A proline sits in a loop beside a cysteine, just ahead of a helix, at the heart of this binding site on a bacterial UPF0033 domain-containing protein. The binder is a nanobody.

Target: MVNLIVDAKGLACPLPIVKAKKGIDSLEAGQIMEVLTTDKGSMKDFQAWVHQTKHELIEAKEDQGVFTFTVKKRS

Starting nanobody: QVQLVESGGGLVQAGGSLRLSCAASGFTIRGSISAWYRQAPGKEREWVAAIIEIIGAIKYADSVKGRFTISRDNAKNTVYLQMNSLKPEDTAVYYCYVYDDDDYWGQGTQVTVSA

Predicted starting complex, target first:
Amino acid sequence: MVNLIVDAKGLACPLPIVKAKKGIDSLEAGQIMEVLTTDKGSMKDFQAWVHQTKHELIEAKEDQGVFTFTVKKRS
Amino acid sequence: QVQLVESGGGLVQAGGSLRLSCAASGFTIRGSISAWYRQAPGKEREWVAAIIEIIGAIKYADSVKGRFTISRDNAKNTVYLQMNSLKPEDTAVYYCYVYDDDDYWGQGTQVTVSA
Repeated sequence: MVNLIVDAKGLACPLPIVKAKKGIDSLEAGQIMEVLTTDKGSMKDFQAWVHQTKHELIEAKEDQGVFTFTVKKRS
Repeated sequence: QVQLVESGGGLVQAGGSLRLSCAASGFTIRGSISAWYRQAPGKEREWVAAIIEIIGAIKYADSVKGRFTISRDNAKNTVYLQMNSLKPEDTAVYYCYVYDDDDYWGQGTQVTVSA
């Protein structure tokens, strides 16, 4: 189901978003990317980023300071 | 040819101000991700500030919040860093970073803050 895992743990703004964009640009429509981050602004940033890029946020969760975003490429 | 060129660095007394400019050529900064980093001698490069236009976010490292302001002028294709209330620990080479399909880095401009 997950076609790509992007590890952005330990990276400060804006690098988690940059890595996510690089990752999703390598995918075809319908493919799924999972992004791991530790930047505390990530929940807000990734929700906004997925909304503005018109991809689908399947899941967003936090566990012990690690954020996980599951994003489906729409186009 | 694609370039980022920083300017505006120099020597300044503590408490003073400097404005750094980062002029882009060969691509447009509109819609891009823009940031400033800095590197002091013997230290790793650290992030200072960023504009993430697609999400409407402007962010700062804790060490510079309230003193530094990142901005940009799309008509001049230029990113700015206004640095106020400068401290000796702000002494570093400041680098402009822009992501627009590729990573672009400037060559850096020296900022030296004397006591």

Numbering runs sequentially along each chain, with no antibody scheme. Every structure and every effect on binding here is predicted, not measured.

At the start, the nanobody's I33, A35, A50 and I52 surround that proline, target P14, while salt bridges reach target K21, K22 and D45. Each design mutates the parent sequence, meaning the best one so far.

## Design 1: positions 53 and 54

Problem: What happens in CDR2 with E to V at position 53 and I to L at position 54?

Solution: Predicted affinity falls. Position 53 has no stable contact either way. Residue 54 moves from target Q52 to K21, while the binder's Y99 and D101 lose that lysine, so leucine may displace useful contacts.

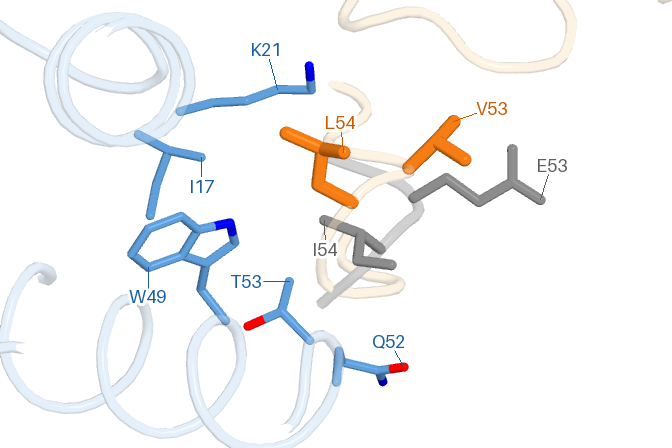
I to L at position 54 and E to V at position 53 (old gray, new orange), with target I17, K21, W49 and Q52 (blue). These views use one predicted model apiece and draw its polar contacts as dashes; the text follows the consensus of the predictions, so the two can differ.

## Design 2: positions 28 and 100

Problem: Do T to S at position 28 (CDR1) and D to A at position 100 (CDR3) matter?

Solution: Predicted binding is essentially unchanged, and the parent sequence stays. Neither position engages the target. The salt bridge from binder D101 to target K21 disappears, suggesting it is dispensable.

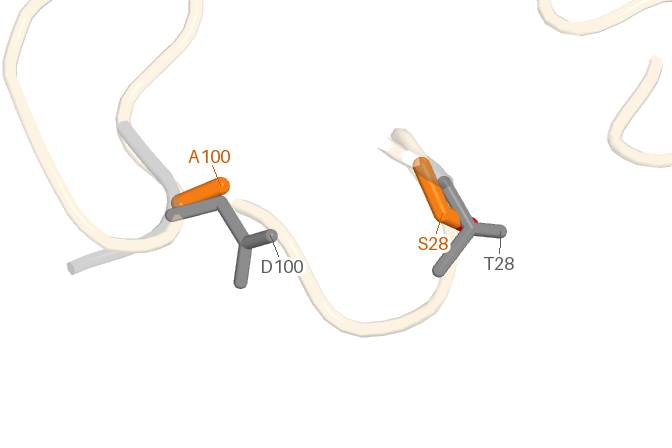
T to S at position 28 and D to A at position 100, with no target residue nearby.

## Design 3: positions 50 and 54

Problem: How does CDR2 take A to L at position 50 with I to L at position 54?

Solution: Predicted affinity falls sharply, and the nanobody cannot be placed reliably. Binder A50 lies against target P14 in the parent sequence, where leucine may not fit.

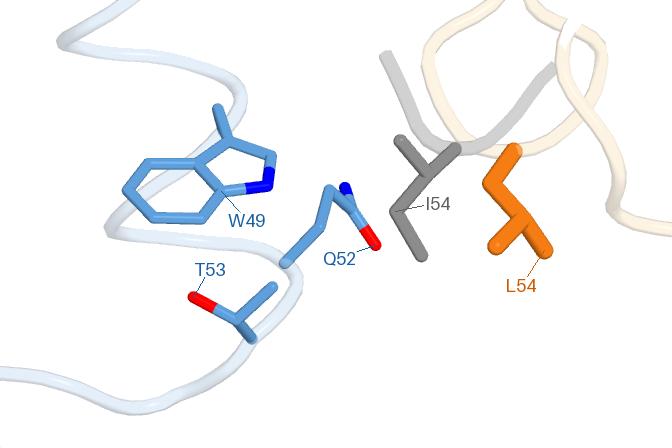
I to L at position 54, overlaid on the parent pose near target W49, Q52 and T53.

## Design 4: positions 50 and 54 again

Problem: What if A to L at position 50 comes with I to V at position 54?

Solution: This too comes out far behind in the prediction, with no dependable structure. Suspicion falls on the shared leucine at 50, though it is never tested alone.

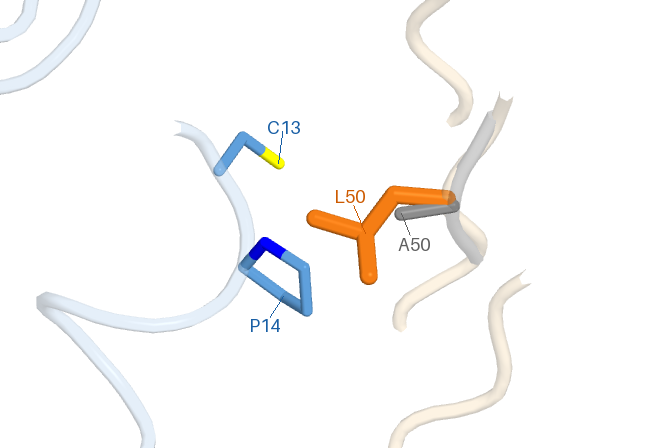
A to L at position 50, overlaid on the parent pose near target C13 and P14.

## Design 5: positions 55 and 97

Problem: What follows from I to W at position 55 (CDR2) and Y to A at position 97 (CDR3)?

Solution: Predicted binding is reduced. Tryptophan keeps target D45, A48 and W49 and adds I17 and Q52. However, residue 97 no longer grazes target L15 and V18, and binder Y99 leaves target K21 and K22 for L15. The CDR3 disturbance may outweigh the added packing.

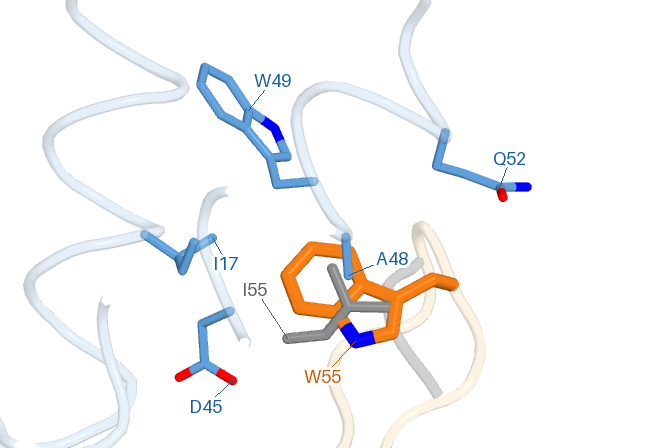
I to W at position 55, with target I17, D45, A48, W49 and Q52.

## Design 6: positions 50 and 52

Problem: How do A to P at position 50 and I to M at position 52 fare in CDR2?

Solution: They lower predicted affinity. Both new residues touch target C13 and P14, but the binder's framework W47 loses its packing and hydrogen bond with C13. Proline may distort the neighboring strand.

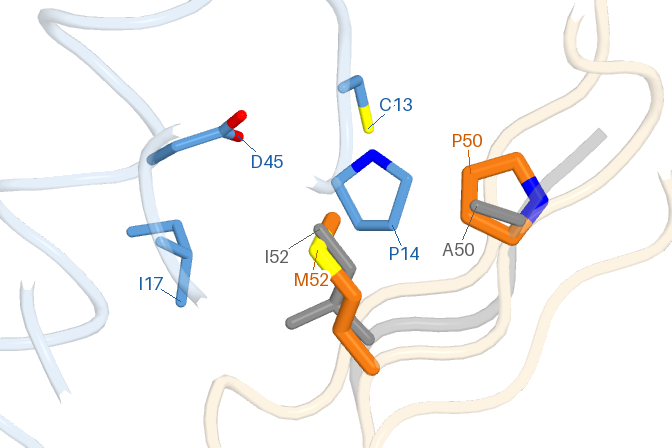
I to M at position 52 and A to P at position 50, with target C13, P14, I17 and D45.

## Design 7: positions 50 and 59

Problem: What about A to V at position 50 and K to T at position 59, also in CDR2?

Solution: Predicted binding is greatly reduced, leaving no trustworthy contacts to read. Valine may crowd target P14, and uncharged threonine cannot replace lysine's salt bridge to target D45.

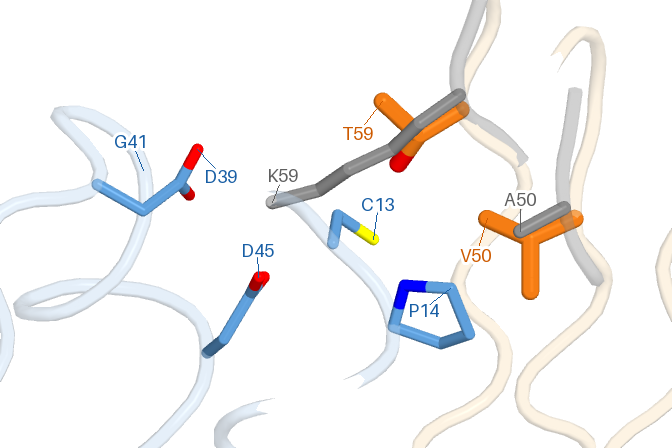
K to T at position 59 and A to V at position 50, with target C13, P14 and D45.

## Design 8: positions 54 and 99

Problem: Where do I to Y at position 54 and Y to T at position 99 (CDR3) lead?

Solution: The pair comes out behind in the prediction. Residue 54 trades target Q52 for K21. Binder Y99 spans target V18, K21 and K22, whereas the shorter threonine reaches only V18, a plausible cost.

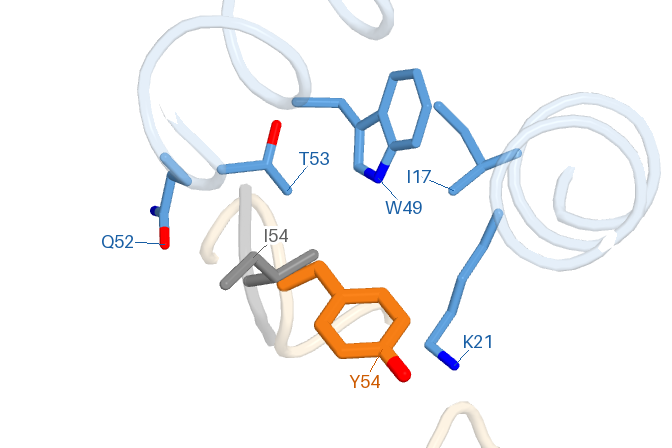
I to Y at position 54, with target I17, K21, W49 and Q52.

## Design 9: positions 35 and 99

Problem: What do A to G at position 35 (CDR1) and Y to F at position 99 do?

Solution: Predicted affinity holds about level, and neither is kept. Glycine gives up contact with target P14, while phenylalanine retains all three of tyrosine's partners. The ring appears to matter more than its hydroxyl.

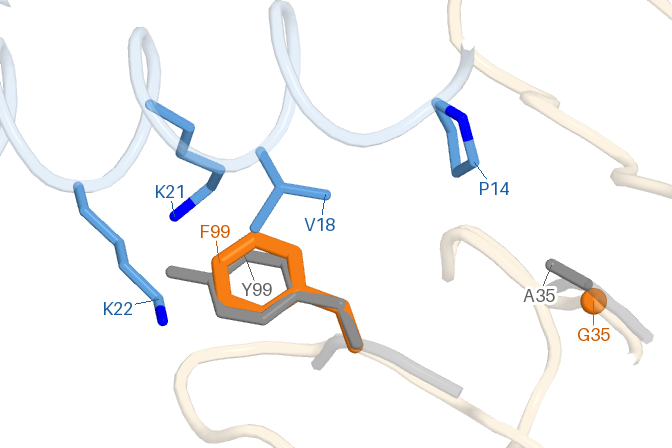
Y to F at position 99 and A to G at position 35, with target P14, V18, K21 and K22.

## Design 10: positions 54 and 99 again

Problem: How about I to P at position 54 with Y to S at position 99?

Solution: Predicted affinity falls. Proline keeps target Q52 and adds W49 and T53, but serine holds only target V18. Losing the ring is again a likely factor.

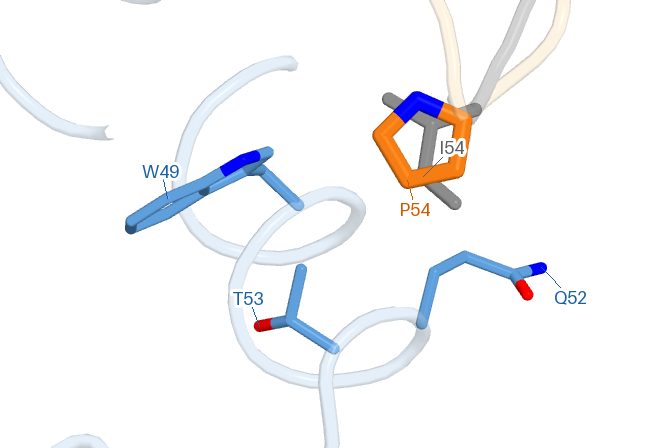
I to P at position 54, with target W49, Q52 and T53.

## Design 11: positions 33 and 54

Problem: What comes of I to T at position 33 (CDR1) and I to M at position 54?

Solution: Predicted affinity rises, making this the parent sequence. Residue 33 keeps target P14 but releases V18, and residue 54 leaves target Q52 for I17, V18 and K21. Flexible, hydrophobic methionine may fill space that threonine frees. Framework Y37 replaces W47 in hydrogen bonding to the target's C13 backbone, while binder A50 and K59 stop packing against that loop.

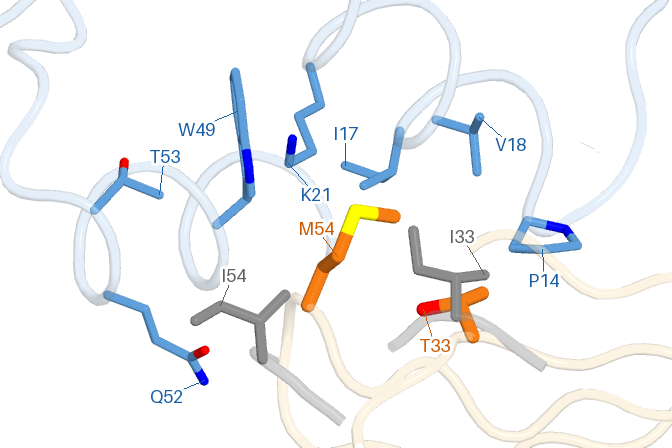
I to M at position 54 and I to T at position 33, with target P14, I17, V18 and K21.

## Design 12: positions 55 and 99

Problem: What is the effect of I to L at position 55 and Y to L at position 99?

Solution: Predicted binding drops steeply. Residue 55 keeps its partners and adds a backbone hydrogen bond to target Q52, but residue 99 loses target K21 and K22. Hydrophobicity alone seems a poor substitute for a ring there.

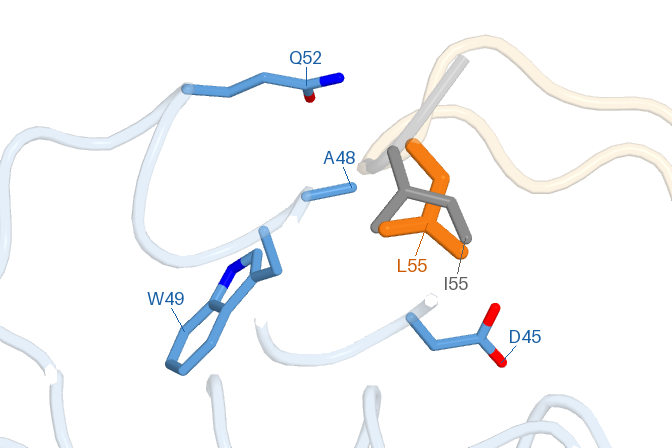
I to L at position 55, with target D45, A48, W49 and Q52.

## Design 13: positions 97 and 101

Problem: How does CDR3 respond to Y to S at position 97 and D to N at position 101?

Solution: Predicted binding is reduced. Residue 97 loses target L15, and residue 101 merely brushes target K22 instead of K21. Other contacts shift both ways, including loss of binder Y37's hydrogen bond, so Y97 may help seat the nanobody.

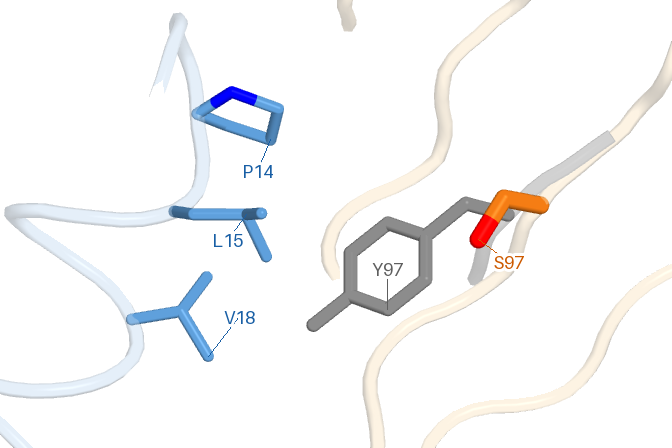
Y to S at position 97, with target P14, L15 and V18.

## Design 14: positions 55 and 59

Problem: What happens with I to F at position 55 and K to R at position 59?

Solution: The design comes out ahead in the prediction, and both mutations carry forward. Phenylalanine adds target I17 and Q52, as tryptophan does. Arginine keeps the salt bridge to target D45 and also lies against C13 and the like-charged K44. Binder W47 regains its hydrogen bond, and A50 its contact with target P14. Either mutation could be responsible.

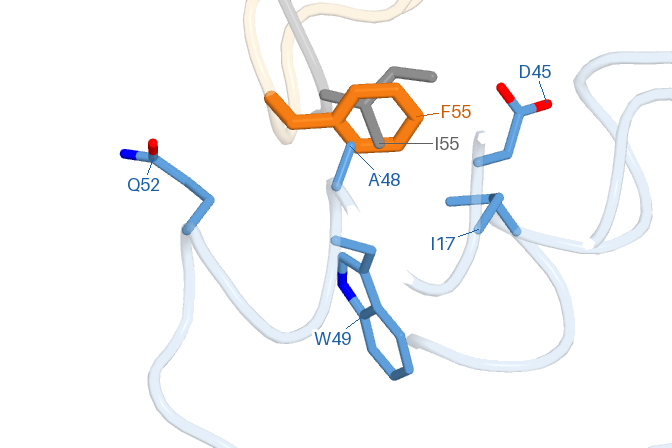
I to F at position 55, with target I17, D45, A48, W49 and Q52.

## Design 15: positions 55 and 103

Problem: What about F to Y at position 55 with D to W at position 103 (CDR3)?

Solution: Predicted affinity plunges, and no reliable placement emerges. Tryptophan cannot keep aspartate's salt bridge to target K22, and tyrosine's hydroxyl may fit poorly where phenylalanine sits.

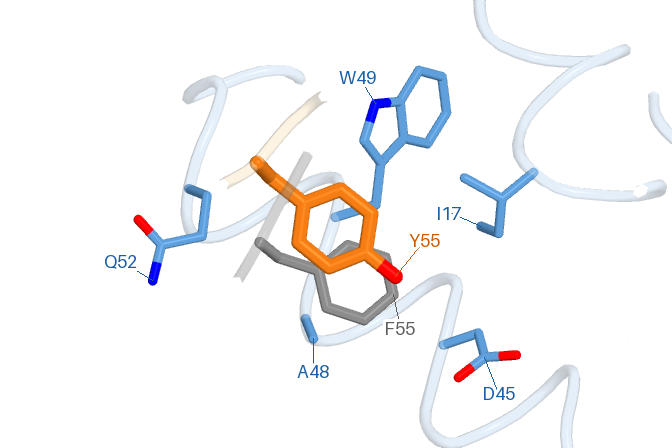
F to Y at position 55, with target I17, D45, A48, W49 and Q52.

## Design 16: positions 53 and 100

Problem: How do E to V at position 53 and D to S at position 100 fare?

Solution: Predicted binding is improved, and both are kept. Neither position holds the target before or after, so direct contacts do not explain it. Binder M54 gains target W49 and framework W105 gains target L15, hinting at an indirect effect.

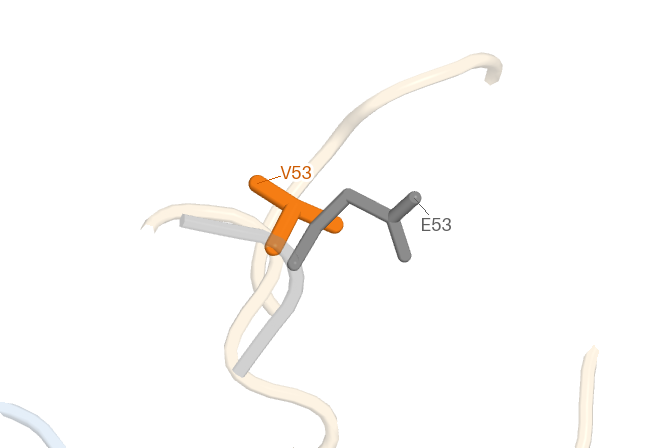
E to V at position 53, with no target residue nearby.

## What this target wants

Design 16 is the best overall, far ahead of the start in predicted binding and with a confidently modelled interface. It carries T33, V53, M54, F55, R59 and S100.

Final nanobody: QVQLVESGGGLVQAGGSLRLSCAASGFTIRGSTSAWYRQAPGKEREWVAAIIVMFGAIRYADSVKGRFTISRDNAKNTVYLQMNSLKPEDTAVYYCYVYSDDDYWGQGTQVTVSA

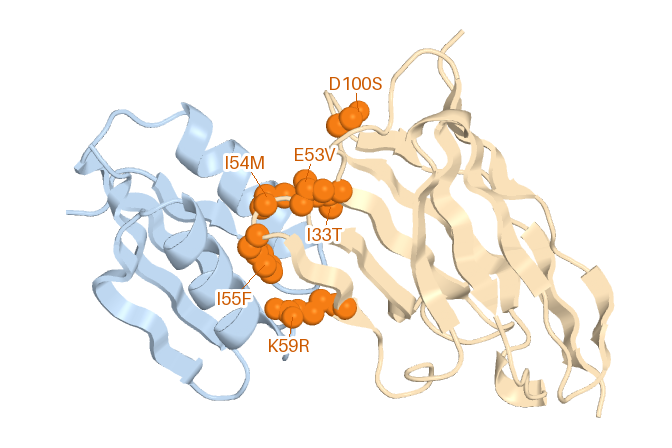
The final complex, target pale blue and binder pale orange, with mutated side chains as orange spheres.

The predictions favor a close fit around target C13 and P14, with a small alanine at binder position 50 and hydrogen bonds from binder Y37 and W47. Against the target's helices, they favor methionine at 54 (paired with threonine at 33), phenylalanine at 55, tyrosine at 97 and an aromatic ring at 99. They also favor a positive residue at 59 facing target D45 and a negative one at 103 facing target K22.

Because mutations come in pairs, these individual preferences are inferences. The predictions argue against enlarging position 50, removing the rings at 97 or 99, and giving up either of those salt bridges.